Designing a nanobody against RNA polymerase subunit sigma-70

The target is RNA polymerase subunit sigma-70 from Actinomycetes, and the sequence used here may represent a single domain. Sigma factors direct bacterial RNA polymerase to promoters.

Target sequence: MSRRARRERDTLEYLSAARRFIRRAGERVADADEFELAELVELRGALEDAIRVAIAGQRSYGRSWAHIGDALGITRQSAQERYAEKVPA

The binder is a nanobody (VHH) of 123 residues.

Starting design: QVKLEESGGGSVQAGGSLRLSCAASGHISNILFMGWFRQVPGKEREGVARISVEDGRTWYADSVRDRFTISQDNAKNTVYLQMNSLKLEDTAIYYCTLLWIEEGRRIKVYIVWGQGTQVTVSS

Co-folded model of the target and the binder:
């Protein structure tokens, strides 16, 4: 197995564990109050930040906005509008 | 503010080697990636090599795998591209890139490009 293929497998395993962790967090918050519910909701923003970093990483080696759009289920133009890197002023 | 200085380009015969350098300067924090793109006039830029600055993970385009090596000197915010076994098809303008983040309410990702350095491979 090539180094690239092993890294991809390891990443999928990491995402699987993350999915399980989030599910368990929901179960724990089910027994808690609305303060903890608000904290759980904040994870939406954390996930969006992670997606933004991941997209930048794929862009940094040249993956097209069309491929990124396909992965996100949106158009190439929408992906670029939402996620394009910023150029400093 | 953030600037990239590229060096090491030039002309070489096929089969030869070149080493590109890219030094980042300015107030830089939270660097994600540094790397190289290349562009042949009339074509789109294509990714060549990238390094994840924090953990050293590398990526290479299939066309350069096993011939090019990207490395970093974190003490100097510098990356190098060692280009061996050069082919005519490697002739291009090579651009260094740097990506970093700014944290706030939401993360923002920024990019800067170097001016480009010409690499010419002749038979």
């Amino acid at each position: 197995m090539s180094r690239r293929a092993r890294r991809e497998r390891d990443t999928l395993e990491y995402l699987s564990a993350a999915r399980r962790f989030i599910r368990r967090a929901g179960e724990r918050v089910a027994d808690a109050d609305e303060f903890e519910l608000a904290e759980l909701v904040e994870l939406r923003g954390a996930l969006e930040d992670a997606i933004r970093v991941a997209i930048a990483g794929q862009r940094s080696y040249g993956r097209s906005w069309a491929h990124i759009g396909d992965a996100l289920g949106i158009t190439r133009q929408s992906a670029q509008e939402r996620y394009a890197e910023k150029v400093p002023a | 503010q953030v600037k990239l200085e590229e060096s090491g380009g030039g002309s070489v015969q096929a089969g030869g080697s070149l080493r590109l350098s890219c030094a980042a300067s300015g107030h830089i924090s939270n660097i994600l990636f540094m790397g190289w793109f290349r562009q042949v006039p009339g074509k789109e830029r294509e990714g060549v090599a990238r390094i994840s600055v924090e953990d050293g993970r590398t990526w290479y385009a299939d066309s350069v795998r096993d011939r090019f090596t990207i490395s970093q000197d974190n003490a100097k915010n510098t990356v190098y591209l060692q280009m061996n076994s050069l082919k005519l098809e490697d002739t291009a303008i090579y651009y260094c890139t740097l990506l970093w983040i700014e944290e706030g309410r939401r993360i923002k990702v920024y990019i800067v490009w170097g001016q480009g350095t010409q690499v010419t491979v002749s038979s």

Residues are numbered sequentially along each chain, without an antibody numbering scheme. All structures and outcomes described here are computed predictions, not laboratory measurements.

The site on the target comprises a helical surface running from E42 to Y61, the adjoining loop residue G62, a loop from E85 to P88, and the helical residues R4 and R7. In the starting model, the nanobody's CDR1, CDR2 and framework gather around target V53 to G62, while CDR3 reaches both the helical surface and the E85 to P88 loop. Each trial mutates the current lead, initially the starting design, and is compared with it.

Trial 1. R106W+Y110F alters CDR3, where R106 lies against target G45 and forms a salt bridge with D49, and Y110 rests on target K86 and P88. The variant ranks lower, and the model cannot place it reliably. Tryptophan cannot replace arginine's charge, which may explain the decline, but removal of the tyrosine hydroxyl could also contribute.

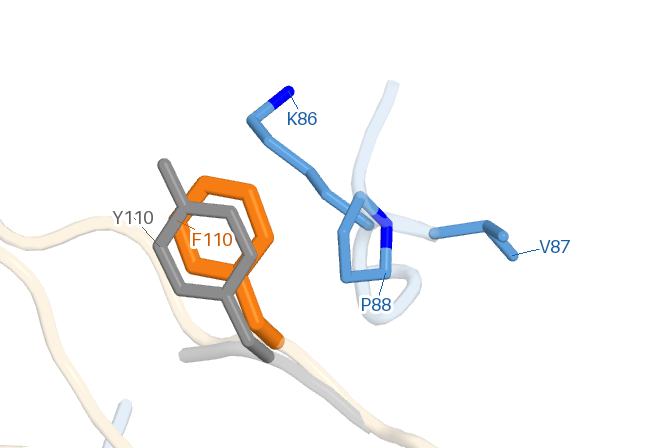
Y110F beside target K86, V87 and P88, with the old side chain in gray, the new one in orange and target residues in blue. Each close-up shows one of several predicted models, with close polar atoms joined by dashes; the text counts only contacts that most of the models share.

Trial 2. W59V+R106K changes W59 in CDR2, which contacts target Y61, and R106, the partner of target D49. Predicted affinity decreases. V59 still meets Y61, but K106 loses the salt bridge and sits near the like charge of target R52. Binder Y60 gains a backbone hydrogen bond to target Y61, while binder F33 loses its packing with target S60 and binder R50 its hydrogen bond there. Keeping a positive charge at 106 apparently does not guarantee the right geometry.

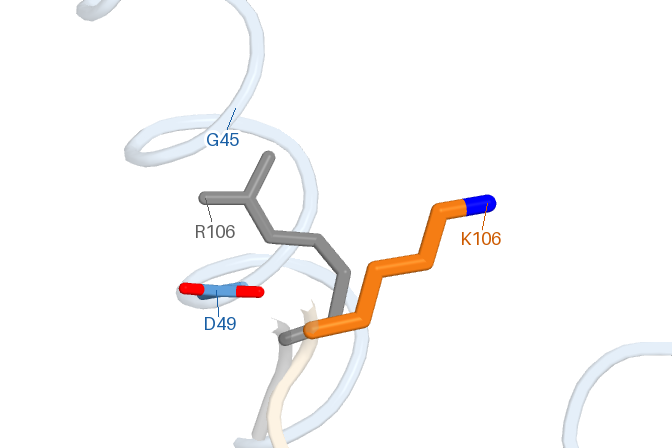
R106K with target G45 and D49.

Trial 3. W100V+V109N replaces two CDR3 residues: W100 covers target P88, and V109 touches target A56 and shares a backbone hydrogen bond with K86. The predicted effect is strongly negative, and no dependable binding geometry emerges. Aromatic rings stack well on proline, so valine may leave P88 uncovered, while asparagine brings a polar amide to a nonpolar contact. Either could be responsible.

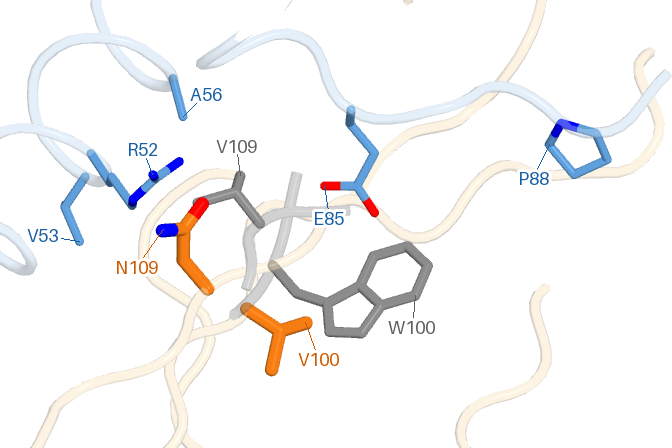
V109N+W100V among target R52, V53, A56, E85 and P88.

Trial 4. In I107W+V109E, the original I107 lies against target D49 and hydrogen-bonds to it through the backbone, while V109 sits between target A56 and K86. The pair is expected to hurt. The placement of the variant is uncertain, but a bulky ring and a carboxylate may fit poorly where compact nonpolar side chains held CDR3 close to the target.

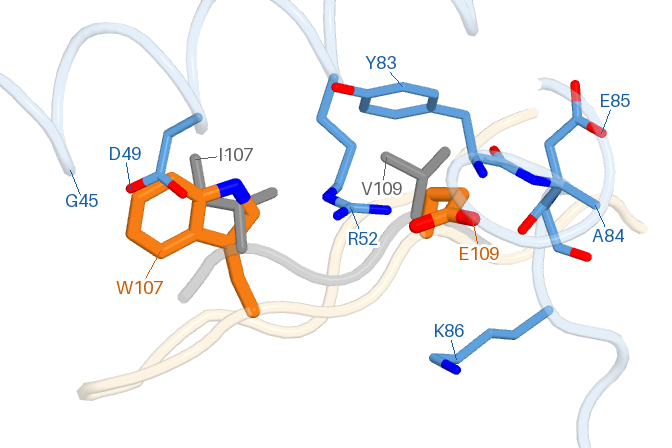
I107W+V109E, laid onto the earlier design's pose, near target D49, R52, E85 and K86.

Trial 5. T58Q+L99S+K108W changes T58 in CDR2, which grazes target R7, and two CDR3 residues: L99, against target A56 and S60, and K108, against target K86. The ranking is about the same, so the lead stands. Neither Q58 nor S99 keeps a consistent contact, but W108 reaches target R52 as well as K86. Binder V109 picks up target E85, and binder R65 no longer sits close to the like charge of target R4. Gains and losses may cancel, or leucine at 99 may contribute little.

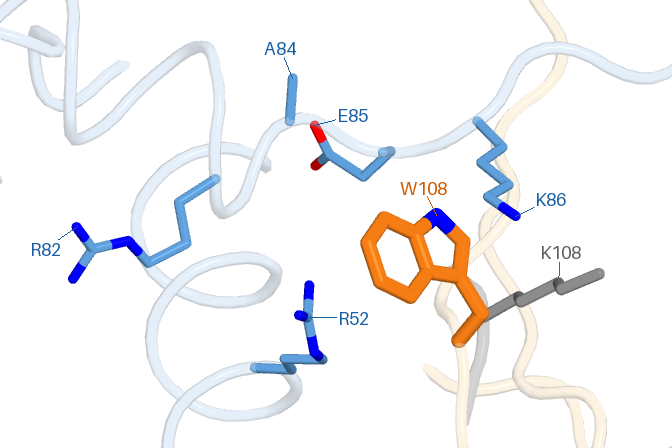
K108W with target R52, R82, A84, E85 and K86.

Trial 6. R50E+I107F replaces I107, beside target D49, and R50 in CDR2, which hydrogen-bonds to target S60 and the G57 backbone while resting against S60 and Y61. The variant ranks far lower and has no trustworthy docked structure. Glutamate cannot donate arginine's hydrogen bonds and would be repelled by the backbone carbonyls at a helix end. That is a plausible cause, although F107 may also crowd the interface.

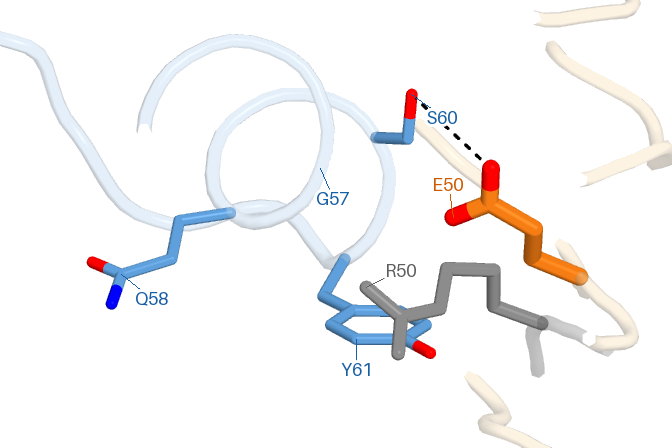
R50E with target G57, Q58, S60 and Y61.

Trial 7. R57E+K108T+V109A changes binder R57, which only brushes target R7, along with K108 and V109, which meet target K86 and, for V109, A56. Predicted affinity is essentially unchanged, and the mutations are not kept. E57 remains peripheral and T108 still touches K86. A109 loses A56 but retains its backbone hydrogen bond. Binder R106 adds packing with target D49, and binder L99 loses target S60. Position 109 thus seems to tolerate a smaller nonpolar side chain.

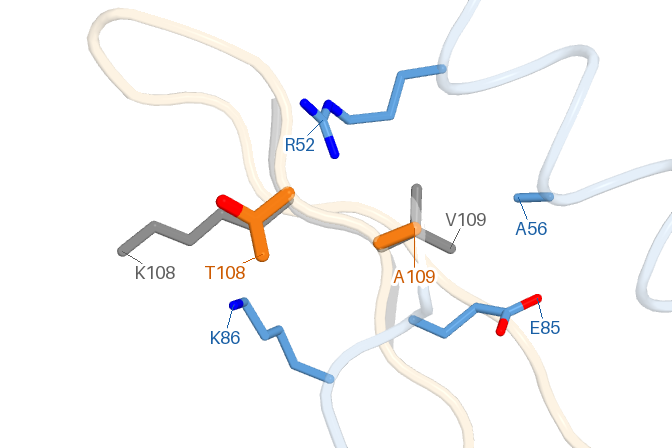
V109A+K108T with target R52, A56, E85 and K86.

Trial 8. W100A+R106K+I111L alters W100 on target P88, R106 at target D49, and I111, which contacts target E85 and pairs its backbone with K86. Predicted affinity decreases sharply, and the model finds no convincing arrangement. As in trial 3, removal of the W100 ring accompanies a large decline, but the other two mutations prevent a firm attribution.

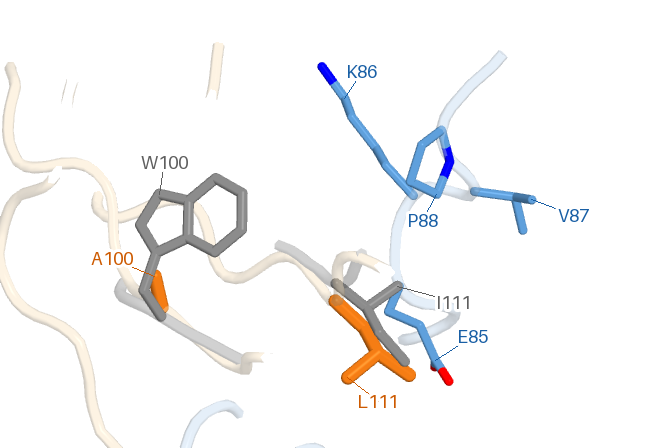
I111L+W100A along target E85, K86, V87 and P88.

Trial 9. W59Y+L99Y substitutes tyrosine for W59, against target Y61, and for L99, against target A56 and S60. The predicted effect is strongly positive, and this variant becomes the current lead. Y59 preserves the Y61 contact, while Y99 touches target S60 and E85. The longer ring at 99 probably helps by spanning the helix and the loop, though the two mutations are not tested separately.

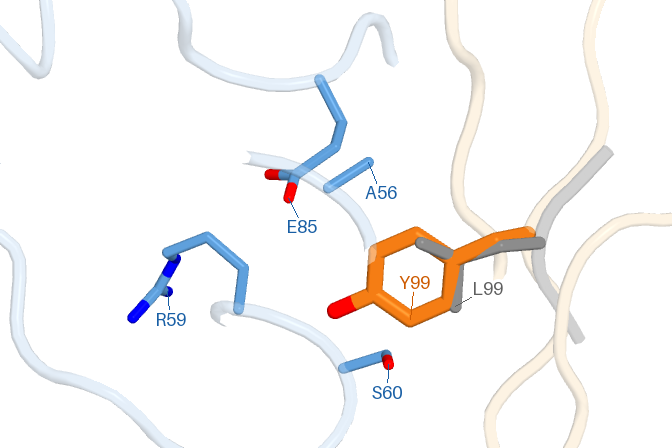
L99Y with target A56, R59, S60 and E85.

Trial 10. Y59W+Y99L+R106G reverses both tyrosines, which contact target Y61 and target S60 and E85 respectively, and removes the side chain that pairs with target D49. It ranks far below the current lead. W59 still meets Y61, L99 returns to A56 and S60 without reaching E85, and G106 scarcely contacts D49. The reversals alone could account for a drop this large, so the cost of losing the salt bridge is unclear.

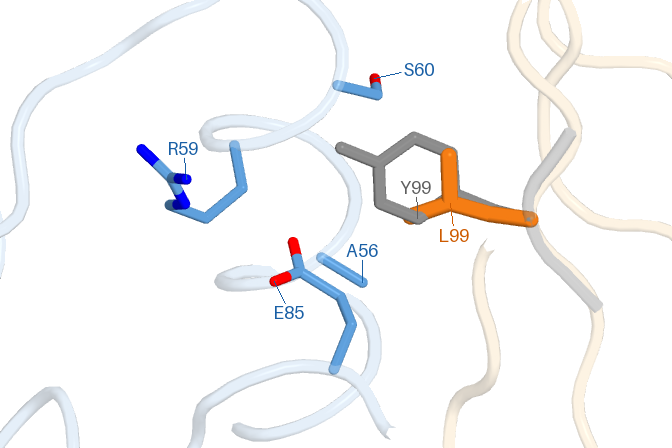
Y99L with target A56, R59, S60 and E85.

Trial 11. Y59W+Y99L+I107V combines the same reversals, at target Y61 and at S60 and E85, with a shortening of I107 beside target D49. The combination is expected to hurt considerably. V107 keeps both the backbone hydrogen bond and the packing, whereas L99 again falls short of E85 and binder F33 loses a contact with target A56. The missing tyrosines are the likelier cause.

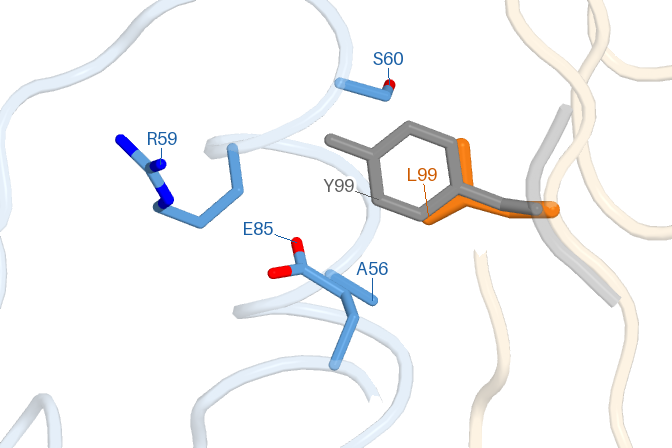
Y99L in this variant, beside target A56, R59, S60 and E85.

Trial 12. N30R+K108D+I111L changes N30 in CDR1, which has no consistent target contact, K108 beside target K86, and I111 at target E85 and K86. Predicted affinity increases, and all three mutations enter the current lead. D108 forms a salt bridge with K86, R30 stays out of steady contact, and L111 behaves like isoleucine. Binder Y99 also gains target A56 and R59. Exchanging neighboring positive charges for a complementary pair is the most evident explanation, although K108D is not isolated.

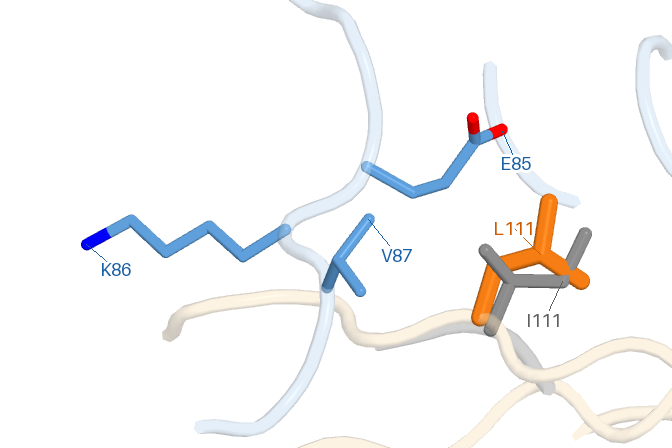
I111L with target E85, K86 and V87.

Trial 13. Y59W+Y99L+L111I reverts Y59 at target Y61, Y99 across target A56, R59, S60 and E85, and L111 at target E85 and K86. The variant ranks lower. W59 and I111 preserve the contacts at their positions. L99 reaches E85 this time but loses target R59, and binder F33 loses target A56. The advantage of Y99 may therefore lie in broad coverage of the pocket more than in the E85 contact alone.

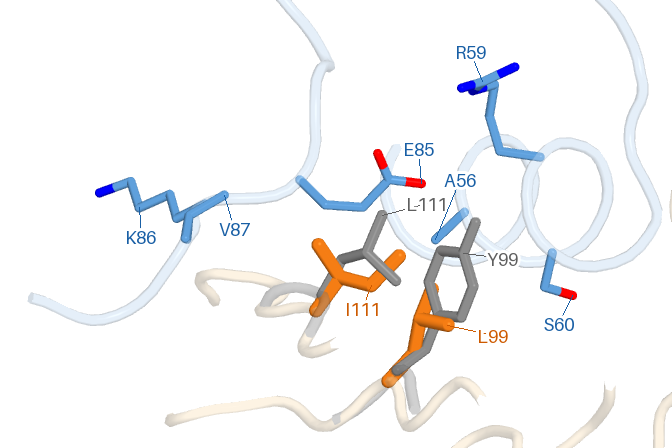
Y99L+L111I with target A56, R59, S60, E85, K86 and V87.

Trial 14. F33L+Y59F changes F33 in CDR1, which covers target A56, G57 and S60, and Y59, which meets target Y61. The predicted effect is negative. F59 keeps its contact, but L33 only skims its former partners. Binder R50 loses its hydrogen bond to target G57, and binder Y99 loses target R59. A flat ring probably suits this patch of small residues and supports its neighbors, though the missing hydroxyl at 59 may matter too.

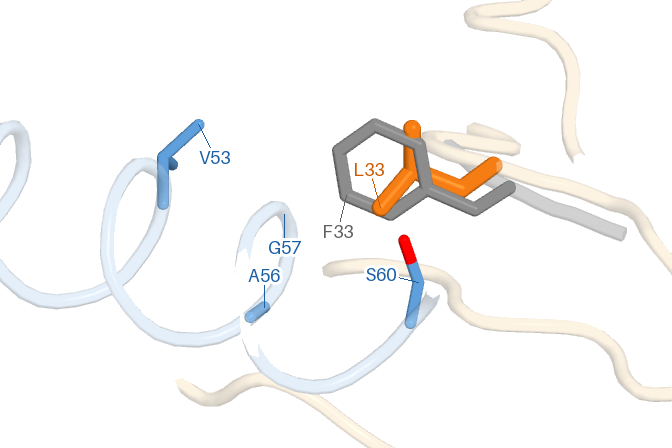
F33L with target V53, A56, G57 and S60.

Trial 15. R50Y+Y110E replaces R50, hydrogen-bonded to target G57 and S60, and Y110, which in the current lead lies along target K86, V87 and P88. Predicted affinity falls steeply, and the binding mode is unresolved. Tyrosine is unlikely to reproduce arginine's hydrogen bonds, and glutamate offers little nonpolar surface to the loop, so both regions may suffer.

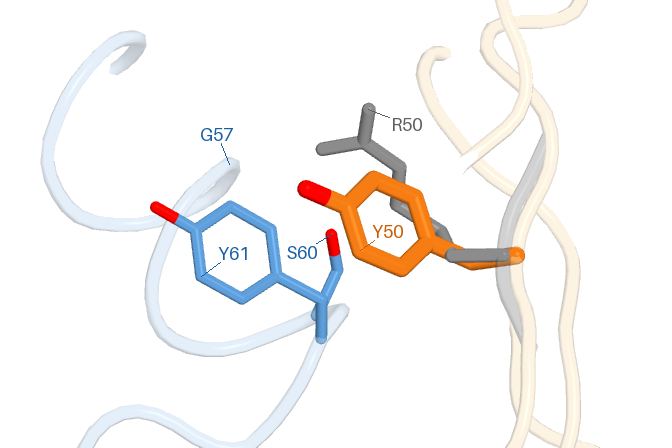
R50Y, laid onto the earlier design's pose, with target G57, S60 and Y61.

Trial 16. Y99F+D108G+Y110D changes Y99 between the target's helix and loop, D108 in its salt bridge with target K86, and Y110 along target K86 to P88. This variant ranks much lower, without a reliable model of the complex. Losing the charge pair and the ring at 110, while making CDR3 more flexible with glycine, could weaken its hold on the loop. The role of the Y99 hydroxyl cannot be separated from these changes.

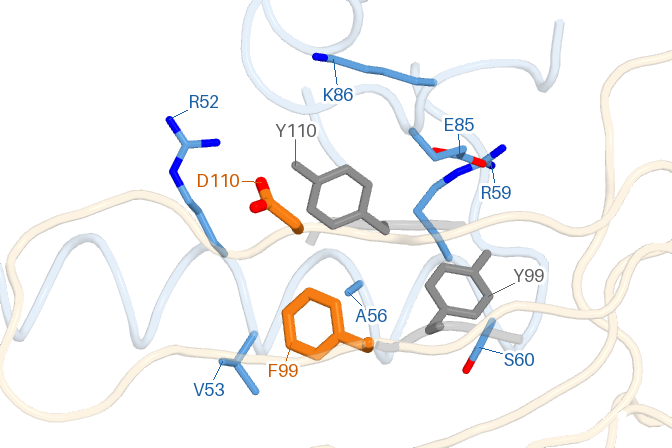
Y99F+Y110D among target R52, V53, A56, R59, S60, E85 and K86.

Trial 17. F33L+R50K changes F33, over target A56, G57 and S60, and R50, which hydrogen-bonds to G57 and S60. The pair is expected to hurt greatly. L33 retains only S60, and K50 rests against target S60 and Y61 without arginine's hydrogen bonds. Binder Y99 again loses target R59. The drop exceeds that of trial 14, which also carries F33L, suggesting that position 50 needs the guanidinium group and not merely a positive charge.

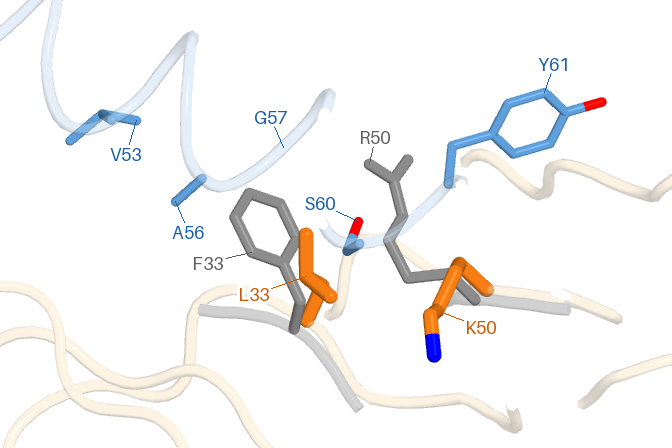
R50K+F33L with target V53, A56, G57, S60 and Y61.

The best design overall is the lead from trial 12, carrying N30R+W59Y+L99Y+K108D+I111L. It ranks far higher than the starting design, and its interface is predicted with confidence.

Final design: QVKLEESGGGSVQAGGSLRLSCAASGHISRILFMGWFRQVPGKEREGVARISVEDGRTYYADSVRDRFTISQDNAKNTVYLQMNSLKLEDTAIYYCTLYWIEEGRRIDVYLVWGQGTQVTVSS

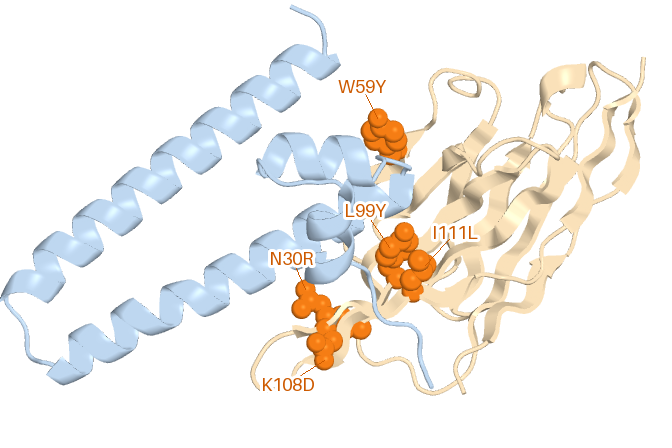
The final complex, with the target in pale blue, the binder in pale orange and side chains that differ from the start as orange spheres.

On the target's helical surface, the predictions favor a flat aromatic ring at binder 33 over A56, G57 and S60, and arginine at binder 50 to hydrogen-bond with G57 and S60. They favor the tyrosine pair at binder 59 and 99, the first against target Y61 and the second spanning target A56, R59, S60 and E85. Target D49 appears best served by binder R106 and the backbone of a compact residue at 107.

Along the target's loop, the predictions favor aspartate at binder 108 opposite K86, small or aliphatic residues at 109 and 111 whose backbones pair with K86, and the rings of W100 and Y110 around P88. Since mutations are tested in groups, these individual preferences remain inferences. The changes to avoid, on this evidence, are replacing either arginine at 50 or 106, even with lysine, shrinking the rings at 33 or 100, adding bulk at 107, and placing a polar side chain at 109 or an acidic one at 110.